# Substitutions in a nanobody against a halobacterial EthD family reductase

The target is an EthD family reductase from Halobacteria, or possibly one domain of it: MIKLQAFLVRREDMTHEAFREHWLTDHVPLAKRLDGLRGYRTSLPVAPAASPYDGIAELYFDDVDAFKAVLGPDSDNPAINDVDSFEARSDRHLVTETVHYDALGDRSRSAKLVAVVARAEGCSHEAFLDGWLDGVNPEGVPSIRKFTSATPVAPAEADYGGIVELYVDDVETLRTTVGVDGPIRAADLAGPITRALPTNGGVVGWTTVHPVEELVQVALDD

The starting binder is a 123-residue nanobody (VHH): QVQLVESGGGLVQAGGSLRLSCAASGSLTNINRMGWYRQAPGKERELVAAIRTNRPPEYADSVKGRFTISRDNAKNTVYLQMNSLKPEDTAVYYCNFWEWVETIGYSRLFNYWGKGTPVTVSS

Folding the sequences together gives this model.
Amino acid sequence: MIKLQAFLVRREDMTHEAFREHWLTDHVPLAKRLDGLRGYRTSLPVAPAASPYDGIAELYFDDVDAFKAVLGPDSDNPAINDVDSFEARSDRHLVTETVHYDALGDRSRSAKLVAVVARAEGCSHEAFLDGWLDGVNPEGVPSIRKFTSATPVAPAEADYGGIVELYVDDVETLRTTVGVDGPIRAADLAGPITRALPTNGGVVGWTTVHPVEELVQVALDD
Amino acid sequence: QVQLVESGGGLVQAGGSLRLSCAASGSLTNINRMGWYRQAPGKERELVAAIRTNRPPEYADSVKGRFTISRDNAKNTVYLQMNSLKPEDTAVYYCNFWEWVETIGYSRLFNYWGKGTPVTVSS
């Protein structure tokens, strides 16, 4: 099982609201029909004006070949053919996800922090992967209901070392847990949330945290 | 930074011809698709013609047999030859390129749009 972690940026001539409407109303139904799709989640920034991305798409497939069959450069289907209707770009990495714990259940709507974690300068990919979650303790923050991590299948090609996702029940809980609506460096956060994030030196360079609201479009089957 | 620049638009009499061209500034590799769209006042932007890697050209039904899309990959340039023009072809014409960088674990799709070139077909 692999996940496509995609960061989407709207067309220059669109508002965020127009992007959201087309994506969730017109594009999502096309994407749900992709062959081999095992799970699908869509996330919108809590503060779109402050965000470098207009959306985060997470699509699950059995393997890399299953993904490339429907979303690679040689694919031809209604979902691929619709991307120029609303996207200026998508930055897409194939990642392996680990679910550390899940007390969120089967709800279709939640909020989360998407923490993009950079490898420290001069640190090997191996050393990063061995140590990047050292001291990360989301269990110490009661509002966090689900904790996942993901690492690129090809670390040398990736724009980041890993992703941490910290789920809470809703946006209001997210605001009280984190204290900000827009993207922020983990080093600029304060309080108990800092125990849940890769924020120290060593193998970790920078962590940028993106507050988002998520909808489950296709529930992942085990 | 990549910009697409259209040229060749203008005013033409019905039954006439125009040739549009669109070139990318900057260095693009891995161009997967080149296309032309048009938008008339008060209407949605619509596909006119497109060329994708390893596929035959596509055309809107309203332009089949009158318009021909072609490309020069060495110059990163797409052309639209528009013959037998009708007043209904009046629109702003936009070019669109897909740049698709693909590796084992990474996929980036960029959609580049030109600023548009107006075409007016008078009766």
């Amino acid at each position: 099982m692999i996940k496509l972690q995609a960061f989407l940026v709207r067309r220059e001539d669109m508002t965020h609201e127009a992007f959201r409407e087309h994506w969730l109303t017109d594009h999502v139904p096309l994407a749900k029909r992709l062959d081999g799709l095992r799970g699908y989640r869509t996330s919108l920034p809590v503060a779109p004006a402050a965000s470098p991305y207009d959306g985060i798409a997470e699509l699950y497939f059995d393997d890399v070949d299953a993904f490339k069959a429907v979303l690679g450069p040689d694919s031809d289907n209604p979902a691929i053919n619709d991307v120029d209707s609303f996207e200026a770009r998508s930055d897409r990495h194939l990642v392996t996800e680990t679910v550390h714990y899940d007390a969120l259940g089967d709800r279709s709507r939640s909020a989360k922090l998407v923490a993009v974690v950079a490898r420290a300068e001069g640190c090997s990919h191996e050393a990063f992967l061995d140590g990047w979650l050292d001291g990360v303790n989301p269990e110490g923050v009661p509002s966090i209901r689900k904790f996942t991590s993901a690492t690129p299948v090809a670390p040398a090609e990736a724009d980041y070392g890993g992703i941490v996702e910290l789920y809470v029940d809703d946006v209001e809980t997210l605001r009280t847990t984190v204290g900000v609506d827009g993207p922020i460096r983990a080093a600029d956060l304060a309080g108990p949330i800092t125990r849940a994030l890769p924020t120290n030196g060593g193998v970790v360079g920078w962590t940028t945290v993106h507050p988002v609201e998520e909808l489950v479009q296709v529930a992942l089957d085990d | 930074q990549v910009q697409l620049v259209e040229s060749g638009g203008g005013l033409v009499q019905a039954g006439g011809s125009l040739r549009l061209s669109c070139a990318a500034s900057g260095s693009l590799t891995n161009i997967n698709r080149m296309g032309w769209y048009r938008q008339a006042p008060g209407k949605e932007r619509e596909l006119v013609a497109a060329i994708r890697t390893n596929r035959p050209p596509e055309y809107a039904d309203s332009v089949k047999g009158r318009f021909t899309i072609s490309r020069d990959n060495a110059k990163n340039t797409v052309y639209l030859q528009m013959n037998s023009l009708k007043p209904e072809d009046t629109a702003v014409y936009y070019c669109n390129f897909w740049e698709w960088v693909e590796t084992i674990g990474y996929s980036r799709l960029f959609n580049y749009w030109g600023k548009g070139t107006p075409v007016t077909v008078s009766s």

Residues are numbered sequentially along each chain, not by an antibody scheme. Every structure and binding outcome here is computed, not measured.

The site has two main parts. Target residues A88 to L94 form a strand, which the binder's CDR3 joins through backbone hydrogen bonds. Nearby, a stretch of helices and loop runs from target K68 to D84, meeting CDR1, CDR2, CDR3 and part of the framework. Target E157 and D159 lie by the CDR3 tip.

Each trial alters the best design so far, called the template, and is compared with it.

## Trial 1: I104->V/S107->N

Both positions are in CDR3. Binder I104 only grazes target V64, K68, L94 and E157. S107 pairs its backbone with target R92, forms a further hydrogen bond to it and packs against it.

The variant is predicted to bind far worse, and no reliable pose emerges. Asparagine may be too large for the space beside R92, but the two substitutions cannot be judged separately. The starting design remains the template.

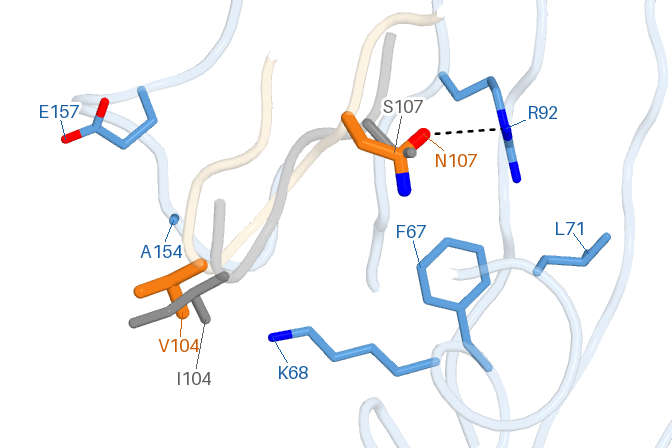
I104->V/S107->N near target K68, R92 and E157, with old side chains in gray, new ones in orange and target residues in blue. Here and below, any dashes link polar atoms that lie close in one sampled model; some don't hold up in repeat predictions, and the text doesn't count them.

## Trial 2: E102->S

In CDR3, binder E102 forms a salt bridge with target K68 and rests against P73.

With serine here, predicted binding is far worse and the complex cannot be placed with confidence. Serine is short and neutral, so it probably loses both the charge pairing and the packing. E102 stays.

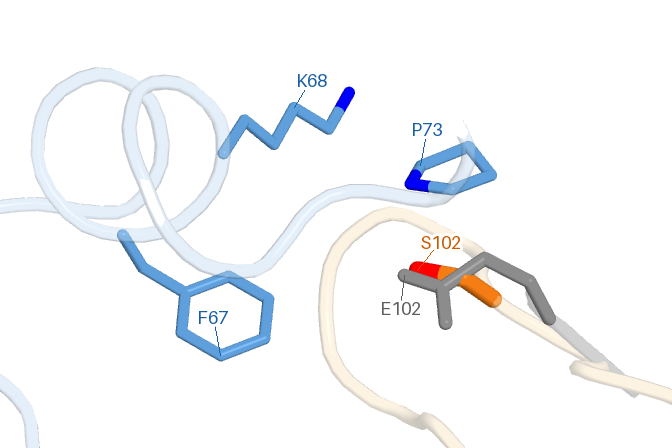
E102->S beside target F67, K68 and P73.

## Trial 3: R52->K/L109->Q

Binder R52, in CDR2, hydrogen-bonds to the backbone of target P73 and S75. L109, in CDR3, packs against target V83 and pairs its backbone with S90.

This pair is predicted to bind far worse, with no dependable pose, and is discarded. Lysine keeps the charge but lacks arginine's broad array of hydrogen-bond donors, while glutamine puts a polar group at a nonpolar contact. Either could be responsible.

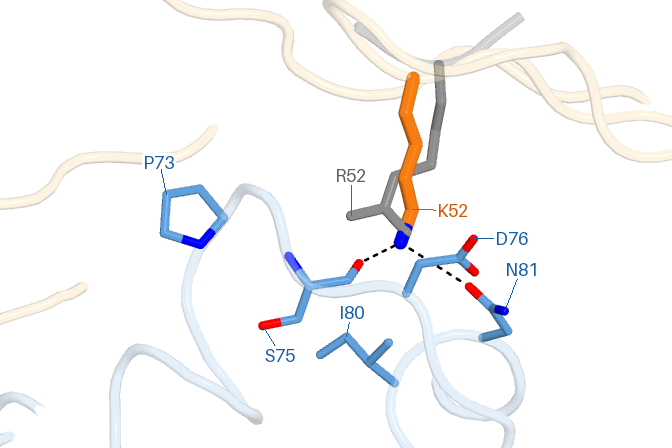
R52->K near target P73, S75 and D76.

## Trial 4: L109->I

Binder L109, which touches target V83 and pairs with S90, now becomes its isomer.

The design is predicted to bind better and becomes the template. I109 keeps the backbone bond to target S90 but packs against R92 instead of V83, while binder S107 stops packing on R92. Elsewhere, binder E102 gains a salt bridge to target R92, W98 packs against target N81, and Y106 against target D159.

Isoleucine branches at its beta carbon, which favors an extended backbone. It may therefore steady the strand pairing and help settle R92 within reach of E102.

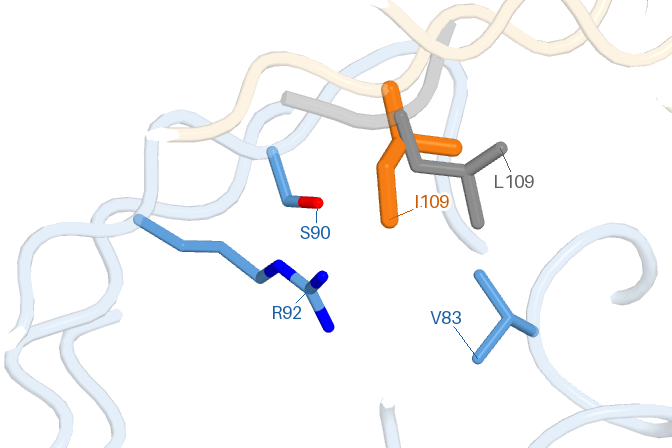
L109->I among target V83, S90 and R92.

## Trial 5: E102->Y/Y106->F

Binder E102 now bridges target K68 and R92 and touches P73. Y106, also in CDR3, packs against target H93 and D159 and hydrogen-bonds to D159.

Predicted binding is far worse, so the template stands. Y102 still touches P73 but forms no salt bridges, and F106 keeps H93 but loses D159. Binder T103 also loses its backbone bond to target K68, although W98 gains packing on target V83. The rings seem unable to make up for the missing charge and hydroxyl, though the share of each is unknown.

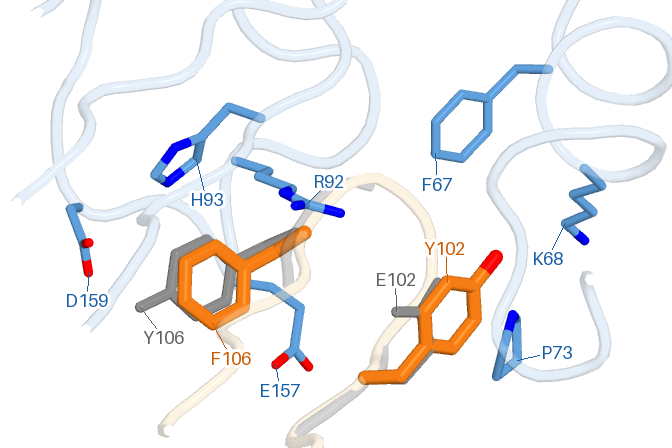
E102->Y/Y106->F with target K68, P73, R92, H93 and D159.

## Trial 6: W98->H/E102->A

Binder W98, early in CDR3, packs against target N81 and D84 and hydrogen-bonds to D84. E102 holds the salt bridges to target K68 and R92.

The result is predicted to bind far worse, lacks a credible pose and is not kept. Histidine offers less surface than tryptophan, and alanine has no charge. Given trial 2, the loss of E102 might suffice, so this says little about histidine itself.

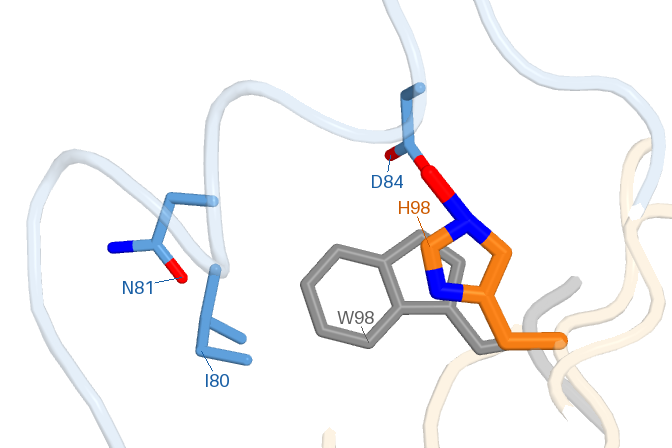
W98->H near target I80, N81 and D84.

## Trial 7: W98->Y/I104->S

Here binder W98, lying against target N81 and D84, becomes another aromatic residue, and the lightly contacting I104 becomes small and polar.

No trustworthy pose is found, and the variant is predicted to bind far worse. Tyrosine may not reproduce the way the indole both packs and donates a hydrogen bond, or serine may loosen the loop. The template keeps both original residues.

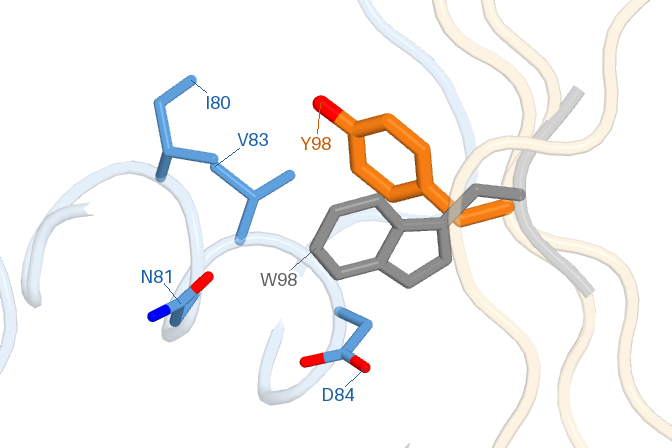
W98->Y with target I80, N81, V83 and D84.

## Trial 8: W98->K

This substitution replaces binder W98 alone, setting a positive charge where the ring touches target N81 and D84.

The lysine variant is predicted to bind worse and is set aside. K98 packs against D84 and forms a salt bridge with it, and binder N111 gains a hydrogen bond to D84. However, the N81 contact disappears, as do binder Y37's bond to target D84, R55's packing on target D76 and T103's backbone bond to target K68.

Binder R33 already pairs with D84, so another positive charge may add less than the broad ring supplies.

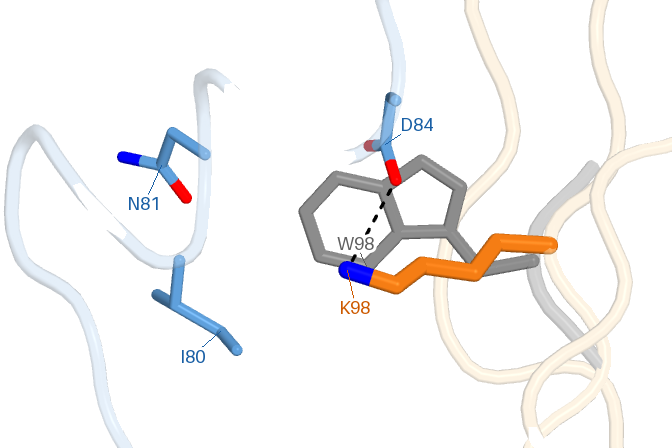
W98->K facing target I80, N81 and D84.

## Trial 9: R33->Q

Binder R33, in CDR1, forms a salt bridge with target D84.

Glutamine makes predicted binding far worse and leaves the pose unresolved. It can donate hydrogen bonds but cannot offset the aspartate's charge, which likely matters where so many binder side chains surround it. R33 is retained.

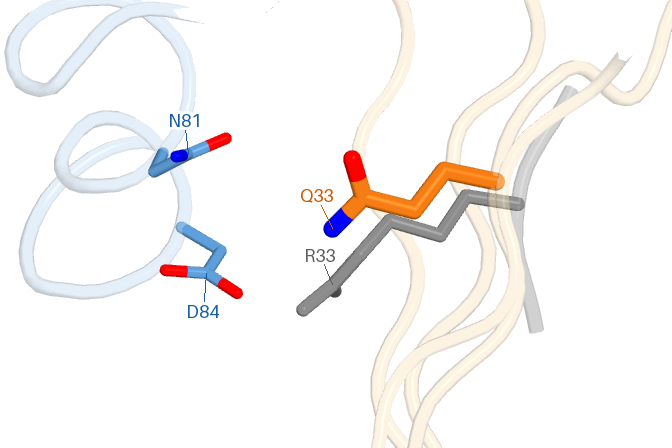
R33->Q beside target N81 and D84.

## Trial 10: G105->I/Y106->W

Binder G105, in CDR3, pairs its backbone with target L94. Its neighbor Y106 contacts target H93 and D159.

Together, the substitutions are predicted to bind far worse, with no convincing pose, and neither is carried forward. Glycine permits close approach and backbone angles that isoleucine resists. Tryptophan also adds bulk and removes the hydroxyl, so the cause may lie at either position.

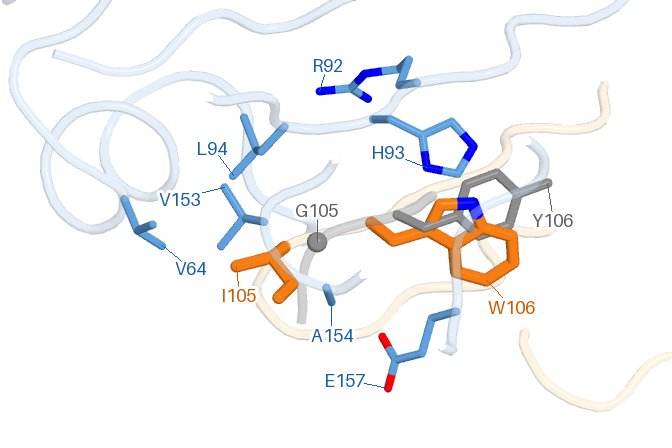
G105->I/Y106->W near target H93, L94, V153 and E157.

## Trial 11: S107->V

Binder S107 holds target R92 through backbone pairing and an additional hydrogen bond.

The valine design is predicted to bind far worse and yields no reliable complex. Valine generally suits strands, but it is wider than serine and has no hydroxyl. Crowding, lost hydrogen bonding or both could explain the result. The template is unchanged.

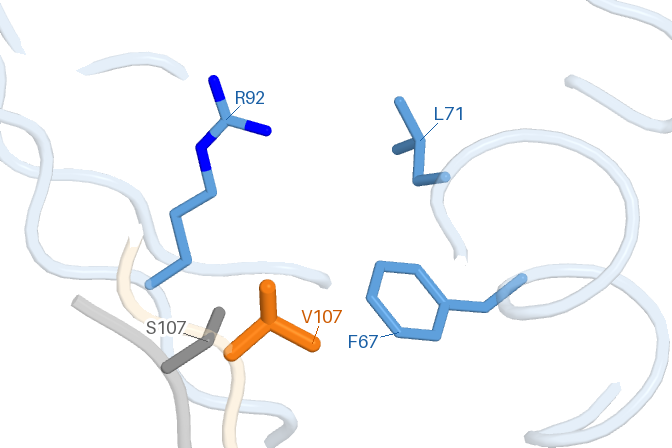
S107->V with target F67, L71 and R92.

## Trial 12: S107->Y

The same binder serine, bonded to target R92, is exchanged for a residue that carries its hydroxyl on a large ring.

Predicted binding is again far worse, without a dependable pose. A hydroxyl so far from the backbone evidently does not stand in for serine's. Since asparagine and valine are also larger than serine, limited room is a plausible common explanation. S107 stays.

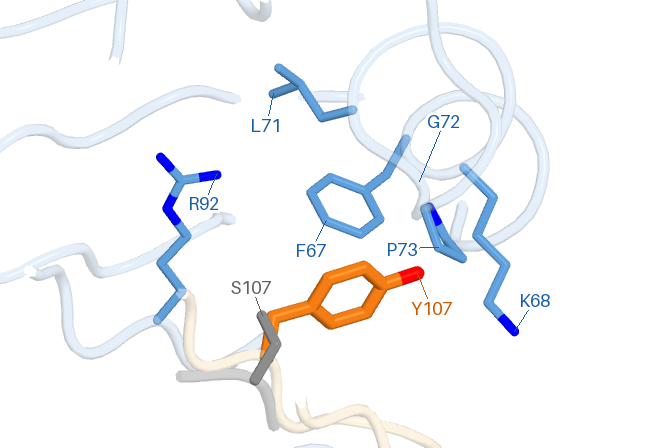
S107->Y among target F67, K68, L71, P73 and R92.

## Trial 13: G105->D/S107->P

Binder G105 and S107 make the backbone bonds to target L94 and R92, respectively.

The double substitution is predicted to bind far worse, gives no credible pose and is dropped. Proline lacks the backbone NH used in strand pairing. Aspartate adds a side chain where there was none and brings negative charge toward target E157. Either could disrupt the pairing.

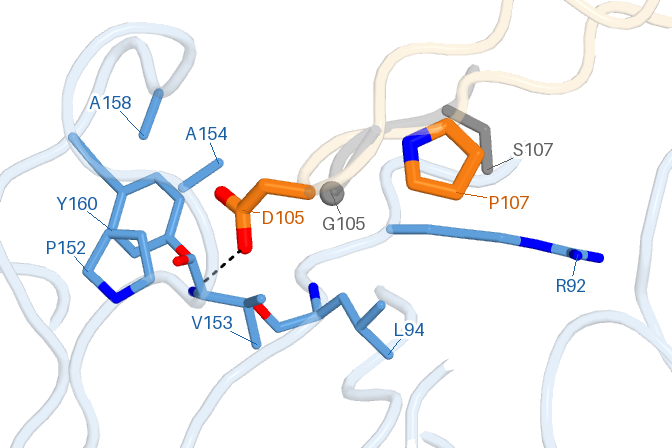
G105->D/S107->P near target R92, L94, V153 and A154.

## Trial 14: I104->P/N111->V

Binder I104 has only glancing contacts. N111, late in CDR3, packs against target D84 and A88, hydrogen-bonds to the backbone of E87 and pairs its own backbone with A88.

This design is predicted to bind better and becomes the template. P104 just brushes target K68 and L94. V111 keeps the D84 packing and the backbone bond to A88, but gives up the E87 bond and the A88 packing. Binder R52 gains a salt bridge with target D76, N96 gains a hydrogen bond to target D84, and W98 shifts its packing from target N81 to V83.

The contacts at the substituted positions do not explain the gain. Proline may stiffen the CDR3 turn and valine may favor the extended strand, but neither is tested alone.

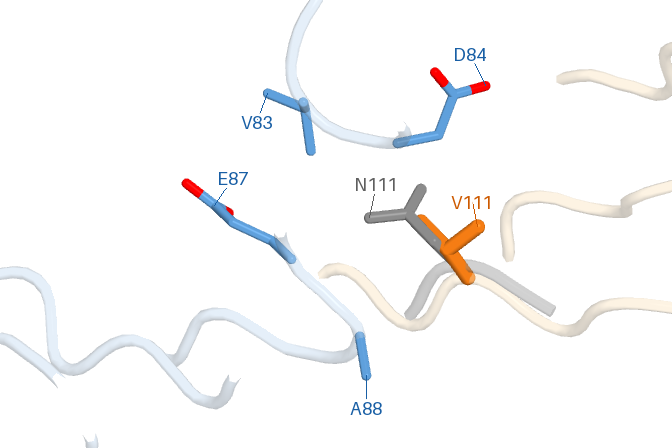
N111->V with target V83, D84, E87 and A88.

## The final design

The best design carries I104->P/L109->I/N111->V. It is predicted to bind far better than the starting nanobody, and its modelled interface is confident.

Its sequence is: QVQLVESGGGLVQAGGSLRLSCAASGSLTNINRMGWYRQAPGKERELVAAIRTNRPPEYADSVKGRFTISRDNAKNTVYLQMNSLKPEDTAVYYCNFWEWVETPGYSRIFVYWGKGTPVTVSS

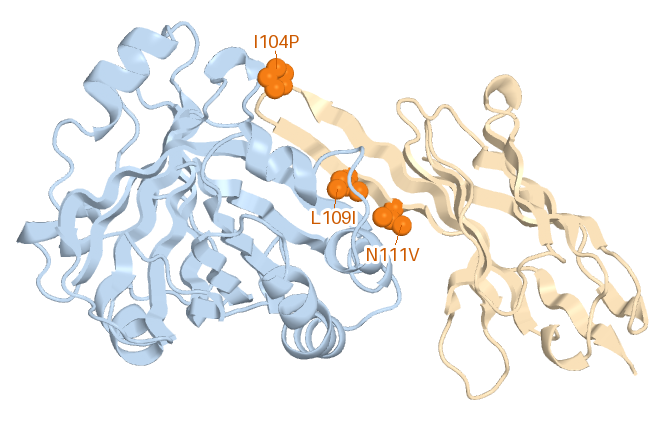
The final complex, with the target in pale blue, the binder in pale orange and the side chains that differ from the start as orange spheres.

## What this target wants from a binder

The predictions favor a CDR3 that extends the target's strand, with binder positions 105, 107, 109 and 111 pairing with target L94, R92, S90 and A88. Glycine at 105 and serine at 107 suit one end. The beta-branched I109 suits the middle, and V111 is favored in combination with P104 in the turn.

Around that strand, the models favor a negative charge at binder 102 for target K68 and R92, and a positive charge at 33 for target D84. Tryptophan at 98 packs on target V83 and D84 and joins binder Y37 and N96 in hydrogen-bonding to D84. Binder R52 by target D76 and Y106 by target H93 and D159 are worth keeping, though each is changed only in pairs. Binder W100 covers target L71, G72, P73 and I80 but is untested.

The predictions argue against neutralizing binder R33 or E102, enlarging S107 and trading W98's ring for a charge. On weaker evidence from paired substitutions, they also discourage a side chain at 105 and a polar residue at 109.